Side-chain preferences of a nanobody modelled against a bacterial DUF1508 protein

The target was a bacterial protein containing DUF1508, a domain of unknown function, and the sequence used may represent only one domain of it.

Target sequence: MENPKFELYKSSANSQYYFRLKAVNGKITLSSEGYIAKQSCKDGIASVKQNAPDEQRFERRQNNGSYTFVLKARNGEIIGRSQSYTSPASRDTGIDSVKEDAPNATVDDLC

The binder was a nanobody of 113 residues, numbered here sequentially along the chain.

Starting design: QVQLQESGGGLVQPGGSLRLSCAASGTILSEFFSGWYRQAPGKERELVASIDPDGNADYAESVEGRFTISRDNVKNTLYLQMNSLKPEDTAMYYCRDEHHDSWGQGTQVTVSS

Predicted complex (target, then binder):
Amino acid sequence: MENPKFELYKSSANSQYYFRLKAVNGKITLSSEGYIAKQSCKDGIASVKQNAPDEQRFERRQNNGSYTFVLKARNGEIIGRSQSYTSPASRDTGIDSVKEDAPNATVDDLC
Amino acid sequence: QVQLQESGGGLVQPGGSLRLSCAASGTILSEFFSGWYRQAPGKERELVASIDPDGNADYAESVEGRFTISRDNVKNTLYLQMNSLKPEDTAMYYCRDEHHDSWGQGTQVTVSS
């Protein structure tokens, strides 16, 4: 049985490091900005794990005909972004998935 | 610099089909989410379909079952196959790279008898 996981990878497009959180069903529920240093990306994963249980760290957004959310650290810094959803219900399901999965997800280093 | 070039729009009769293409450079589509949006005259832009790096797709309710998003990773090109077209599908269609928040210039789809 697969567990939820972070995938840590280096983009071939710009050589920066990224993480993404995958649910058990393989859907990506949270994605990072690019990091120049791999360790900074690992620190970003740790920050997501710490902040994801707190509902107050999620900010719901609606832009450009789609529904999204961001996850913030205590200082207000955005540490992860959702995909664009077609409905508020599917976005809210995505938030629930991040809250449930992130704290205990393993890290798969694909670099 | 991310560049997205849509093509494949045109005039079609109701019930017809079109296939839109979006050629990308400056990004690798298989690494990020991308999608098709549309904007009809006088209306807000709306997300029509999205696809993730693994090829999982989601659709707006209004097009589900009629439209199919896909990606060719070799050509770095995003597609939208539009079947059973209706006059309500008339709009400018845009390709978007979600990570870079980059948009193409759009391609017009007009469905009329």
């Amino acid at each position: 049985m697969e567990n939820p996981k972070f995938e840590l990878y280096k983009s071939s497009a710009n050589s920066q490091y990224y993480f993404r959180l995958k649910a058990v069903n393989g859907k990506i529920t949270l994605s990072s900005e690019g990091y120049i240093a791999k360790q900074s990306c690992k620190d970003g994963i740790a920050s997501v794990k710490q902040n994801a249980p707190d509902e107050q760290r999620f900010e719901r957004r609606q832009n450009n005909g789609s529904y999204t959310f961001v996850l913030k650290a205590r200082n207000g810094e955005i540490i992860g972004r959702s995909q664009s959803y077609t409905s508020p219900a599917s976005r809210d399901t995505g938030i629930d998935s991040v809250k449930e999965d992130a704290p205990n997800a393993t890290v798969d280093d694909l670099c | 610099q991310v560049q997205l070039q849509e093509s494949g729009g045109g005039l079609v009769q109701p019930g017809g089909s079109l296939r839109l293409s979006c050629a990308a450079s400056g990004t690798i589509l298989s690494e990020f989410f991308s999608g098709w949006y549309r904007q009809a005259p006088g209306k807000e832009r709306e997300l029509v379909a999205s696809i993730d790096p693994d090829g999982n797709a989601d659709y707006a309710e209004s097009v589900e079952g009629r439209f199919t998003i896909s990606r060719d990773n070799v050509k770095n090109t995003l597609y939208l196959q539009m079947n059973s077209l209706k006059p309500e599908d008339t709009a400018m269609y845009y390709c978007r790279d979600e990570h870079h928040d980059s948009w193409g210039q759009g391609t017009q789809v007009t469905v009329s008898s």

The site combined strands and loops. Target strands supplied Y9, S11, Y18, R20, K22, S31, S66 and R81, while target loops supplied S12 to N14, G26 to I28, N64, G65 and Q83 to T86. The surface was thus largely polar, with several basic side chains and a few aromatic or aliphatic ones. The nanobody met it with all three complementarity-determining regions (CDRs) and part of its framework.

Every structure and every effect on binding described here was computed, and none was measured. Each mutant carried a pair of binder substitutions and was compared with the incumbent, the best design up to that point.

1. The call for F33W with S50V was that predicted binding went up. In CDR1, F33 had packed against target I28 and Q83; the larger tryptophan kept these contacts and also reached target L30, S31 and S82. Position 50 in CDR2 only grazed target Q83 and S84, whether serine or valine. Broader packing may have helped, but the effect of valine could not be separated from it. This mutant became the incumbent.

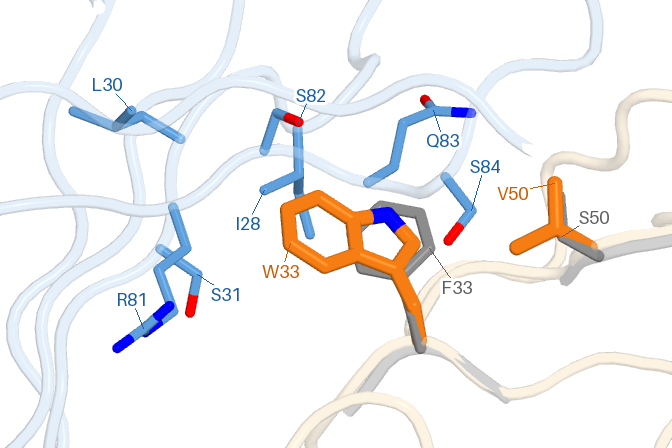
F33W and S50V beside target I28, L30, S31, Q83 and S84, with old side chains gray, new ones orange and target residues blue. Throughout, dashed lines are the polar contacts of just the one model drawn; the text goes by what most predictions agree on, which may be fewer bonds.

2. The effect of F32Y with D52I on predicted engagement was a large reduction. F32 in CDR1 had rested against target Y18, and D52 in CDR2 had lain at the fringe of target K27 and I28. The mutant could not be placed on the target with confidence, so neither the added hydroxyl nor the lost charge could be singled out.

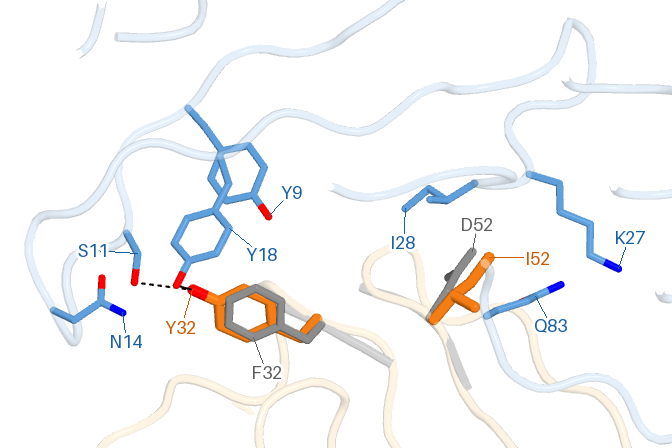
F32Y and D52I with target Y18, K27 and I28.

3. Much weaker binding was computed for P53L with N56Y, both in CDR2. Leucine retained the proline's packing on target I28 and extended to R20. Tyrosine turned a glancing approach to target G26 and K27 into packing, and hydrogen-bonded to the backbone of target N25. These added contacts did not explain the decline, although losing the proline's constraint on the loop may have contributed.

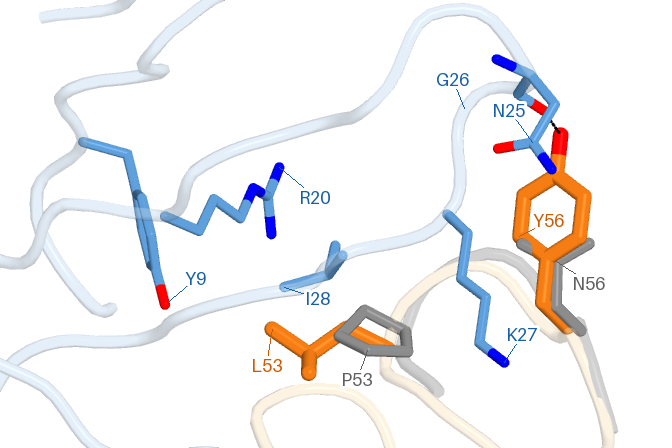
P53L and N56Y with target R20, N25, G26, K27 and I28.

4. In the model, F32I with R96T appeared to compromise binding. Isoleucine lost the phenylalanine's contact with target Y18, and threonine in CDR3 lost the arginine's marginal approach to target S66 and S84. Binder Y37 and E98 gained hydrogen bonds to target S66 and R81, respectively. A branched aliphatic group was perhaps a poor replacement for a ring lying against tyrosine.

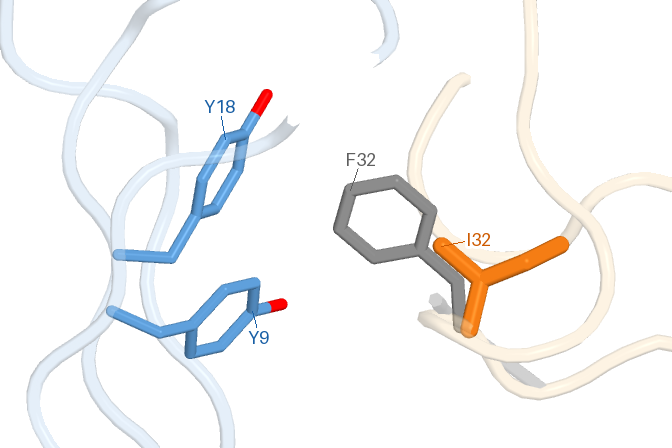
F32I with target Y9 and Y18.

5. For I28V with P53N, predicted binding was down. Binder I28 in CDR1 had packed on target S12 and A13, and valine, one carbon shorter, made no stable contact. N53 still packed on target I28, but framework W103 left target N64. Shorter reach at position 28 and a more flexible CDR2 were both plausible causes.

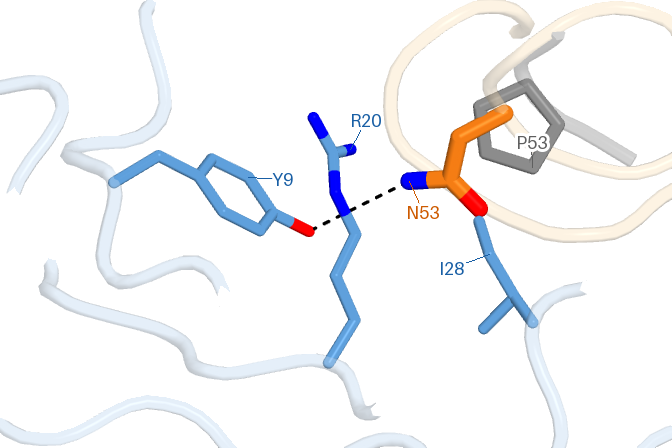
P53N with target Y9, R20 and I28.

6. D58E with Y59F left predicted engagement comparable to that of the incumbent. In CDR2, glutamate reproduced the aspartate's salt bridge to target K27 and hydrogen bond to target Q83, while position 59 brushed target T86 with or without its hydroxyl. Either acid seemed able to serve the lysine. The incumbent was retained.

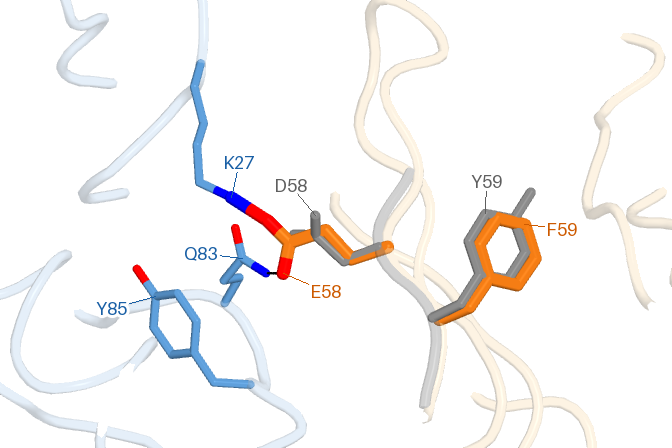
D58E and Y59F with target K27, Q83 and Y85.

7. E98A with H99W was computed to bind far more weakly. In CDR3, E98 had hydrogen-bonded to target S84, and H99 had both packed on and hydrogen-bonded to target Y18. Alanine removed a polar group and tryptophan added considerable bulk, but no reliable complex emerged to show which mattered.

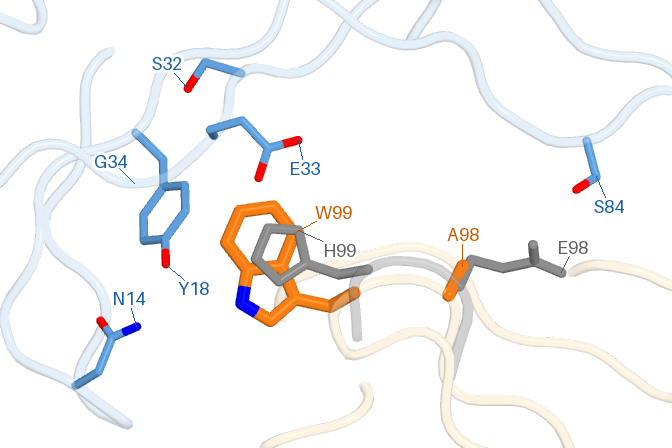
E98A and H99W with target N14, Y18 and S84.

8. According to the prediction, D54L with N56D was neutral. Leucine exchanged the CDR2 salt bridge to target K22 for packing on target G26, and D56 lost the asparagine's slight contact with target G26 and K27. The bridge therefore seemed dispensable, at least when the loop kept its net charge. Neither substitution was carried forward.

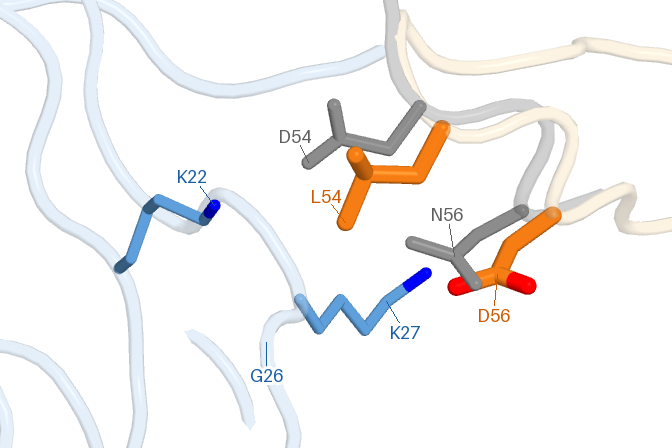
D54L and N56D with target K22, G26 and K27.

9. The call for D52Y with P53I was that predicted binding fell steeply. D52 had been only marginally in touch with target K27 and I28, and P53 had packed on the latter. No dependable pose was obtained, as with the earlier mutant lacking D52. The aspartate may have supported the shape of CDR2, though it was never replaced alone.

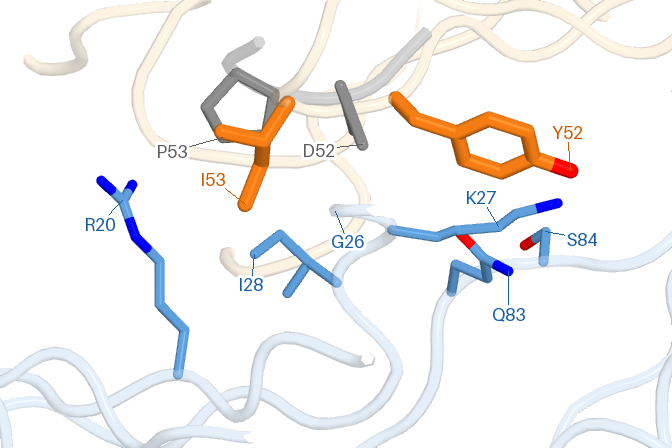
D52Y and P53I with target R20, K27 and I28.

10. The modelled effect of I28L with V50M on engagement was negligible. Leucine preserved the packing on target S12 and A13 that valine had lost, suggesting that reach mattered more than branching. Methionine converted a grazing contact into packing on target S84, without net benefit, and the incumbent stood.

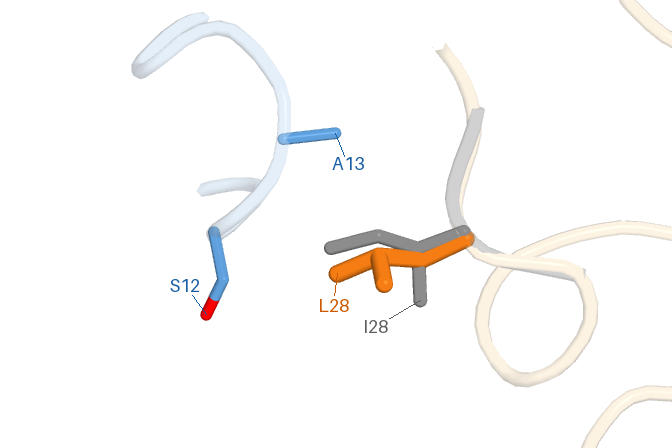
I28L with target S12 and A13.

11. Far weaker binding was computed for E31M with R96I. E31 in CDR1 had hydrogen-bonded to target S11 and the backbone of target S12, and through its own backbone to target Y9. Methionine merely packed on Y9 and S11, and I96 made no lasting contact. Binder I28, R45 and W103 also lost interactions. This hydroxyl-rich patch probably suited a carboxylate better, although the loss of R96 confounded that reading.

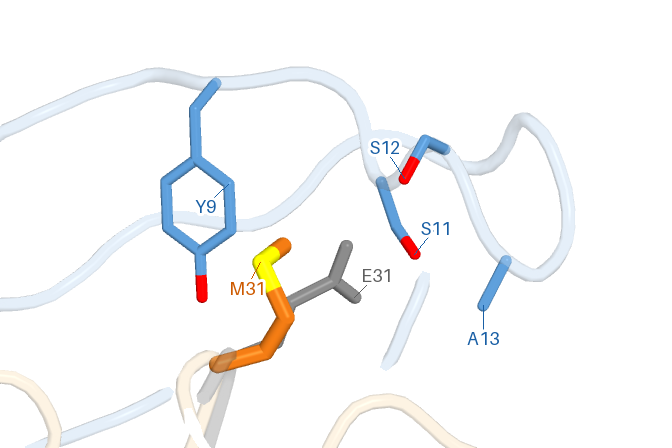
E31M with target Y9, S11, S12 and A13.

12. In the model, W33F with H100Y appeared to boost binding. Restoring phenylalanine narrowed the packing at position 33 to target I28 and Q83 again. In CDR3, H100 had made no persistent contact, whereas tyrosine hydrogen-bonded to target N14. The new bond may have helped, and the tryptophan's wider footprint was evidently not essential. This mutant, still carrying V50, became the incumbent.

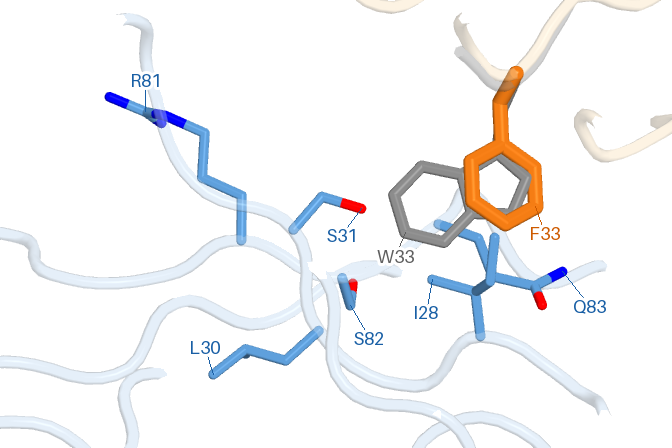
W33F with target I28, L30, S31, S82 and Q83.

13. For H99R with Y100F, predicted binding was up. Arginine kept the packing on target Y18 but hydrogen-bonded to target Y9 instead, while its backbone bonded to target R81. F100 gave up the bond to target N14 and only skimmed N14 and Y18. Binder F32 shifted from target Y18 to S31, R96 gained a hydrogen bond to target S84, and L47 gained a backbone bond to target G65, although D58 lost its bond to target Q83. Arginine's length plausibly let it engage both tyrosines. Both substitutions passed into the new incumbent.

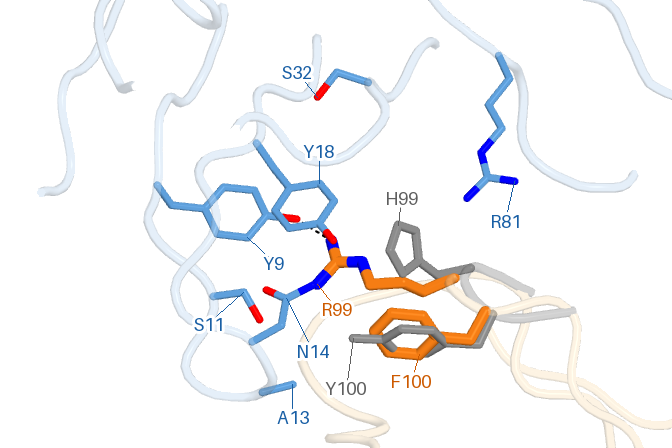
H99R and Y100F with target Y9, N14, Y18 and R81.

14. The effect of F32D with E98T was a large reduction in predicted engagement. Aspartate replaced the ring's packing on target S31 and R81 with a hydrogen bond to S31, and the short threonine lost the glutamate's bond to target S84. Framework L47 also lost contact with target G65 and Y85. The new polar contact apparently could not offset these losses.

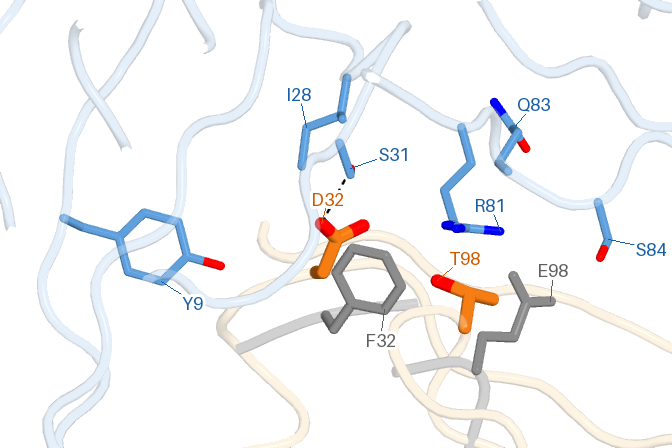
F32D and E98T with target S31, R81 and S84.

15. Weaker binding was computed for I28N with R99K. Asparagine traded packing on target S12 and A13 for a hydrogen bond to S12. Lysine kept the contacts with target Y18 and R81 but bonded to target S11 in place of Y9. Positive charge at position 99 may not have sufficed, or the lost nonpolar packing at 28 may have been responsible.

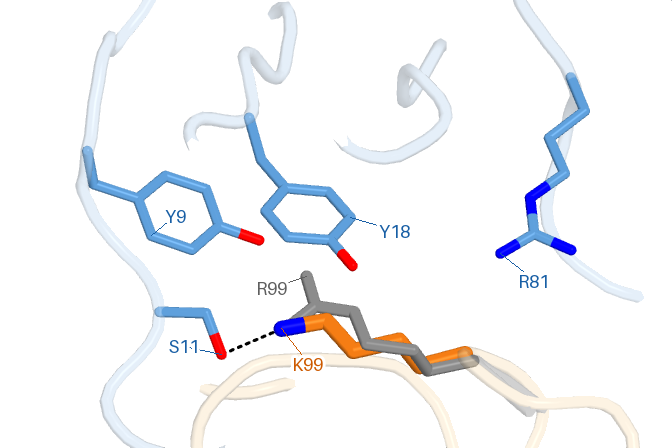
R99K with target Y9, S11, Y18 and R81.

16. According to the prediction, D58K with R96H severely compromised binding. D58 had formed a salt bridge with target K27, and R96 a hydrogen bond with target S84. The mutant had no credible pose. Repulsion between the lysines would fit the earlier tolerance of glutamate, but every other mutant lacking R96 had also fared poorly.

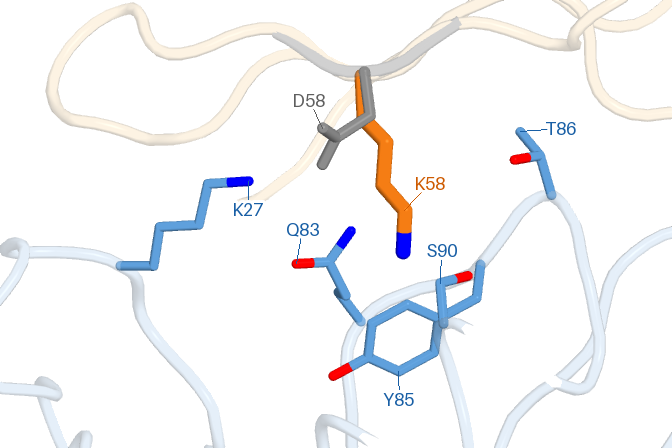
D58K laid onto the incumbent's pose, with target K27, Q83, Y85 and T86.

17. The call for V50S with R99H, both reversions, was that predicted binding dropped sharply. Histidine returned to bonding with target Y18 and lost the links to target Y9 and R81, while binder F32 moved back from target S31 to Y18. Serine, like valine, only grazed target Q83 and S84. The contacts pointed to the arginine, though a role for valine was not excluded. F100 alone did not sustain the gain.

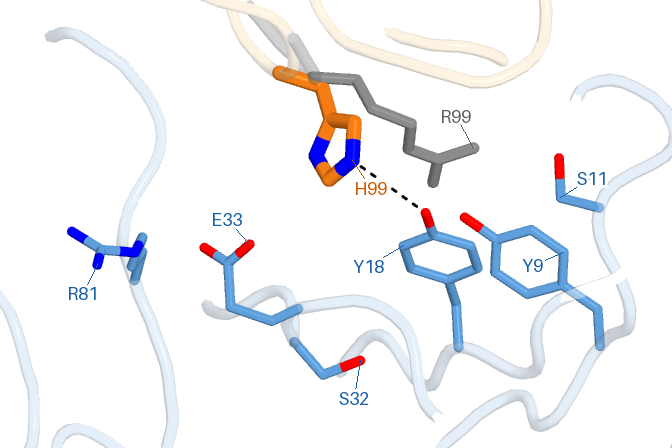
R99H with target Y9, Y18 and R81.

18. F33M with P53V greatly reduced predicted engagement. Methionine kept the contact with target Q83 but lost that with target I28, on which V53 still packed. Binder L47 lost target G65 and Y85, and R96 lost its bond to target S84. A rigid ring at position 33, the proline, or both may have helped to seat the wider interface.

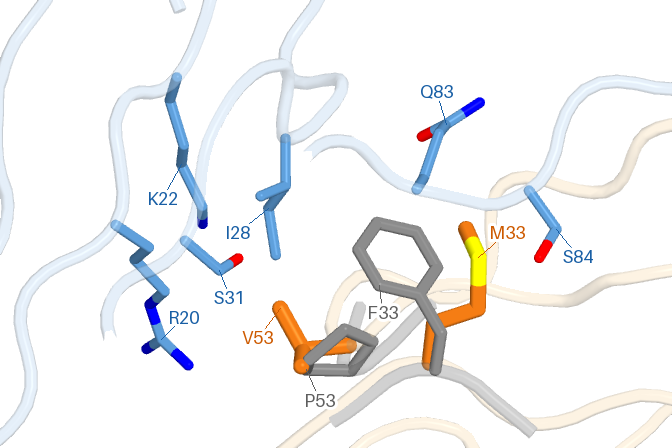
F33M and P53V with target R20, I28 and Q83.

The best design overall was mutant 13, which differed from the start by S50V, H99R and H100F. It was predicted to bind far better than the starting nanobody, and its interface was modelled with confidence.

Final design: QVQLQESGGGLVQPGGSLRLSCAASGTILSEFFSGWYRQAPGKERELVAVIDPDGNADYAESVEGRFTISRDNVKNTLYLQMNSLKPEDTAMYYCRDERFDSWGQGTQVTVSS

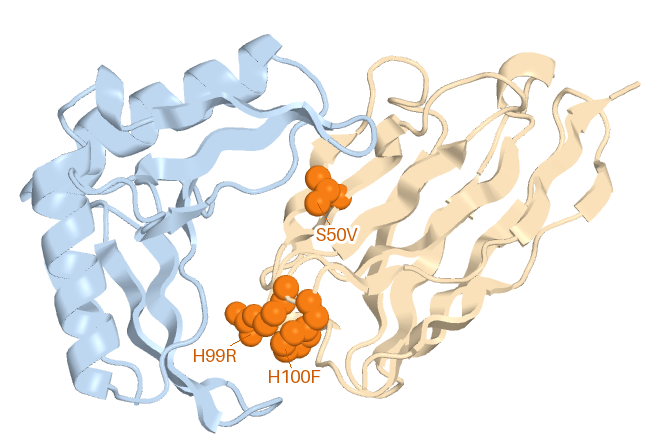
The final complex, with the target pale blue, the binder pale orange and side chains that differ from the start as orange spheres.

Because substitutions came in pairs, the preferences of this target remain inferences. The predictions favored binder arginine at 99, spanning target Y9 and Y18, glutamate at 31 against target S11 and S12, an acid at 58 facing target K27, and R96 and E98 bonded to target S84. For packing, they favored isoleucine or leucine at binder 28, phenylalanine at 32, an aromatic ring at 33 and proline at 53, the last two against target I28. V50 and F100 belonged to the best design but made little contact. Framework Y37, R45, L47 and W103, never varied, held the target segments N64 to S66 and S84 to T86.

The predictions disfavored replacing binder D52, P53, R96 or E98, shortening the side chain at 28 or making it polar, removing the ring at 32 or 33, and reversing the charge at 58. Binder positions 54 and 59 appeared more tolerant, and added contacts alone did not guarantee better predicted binding.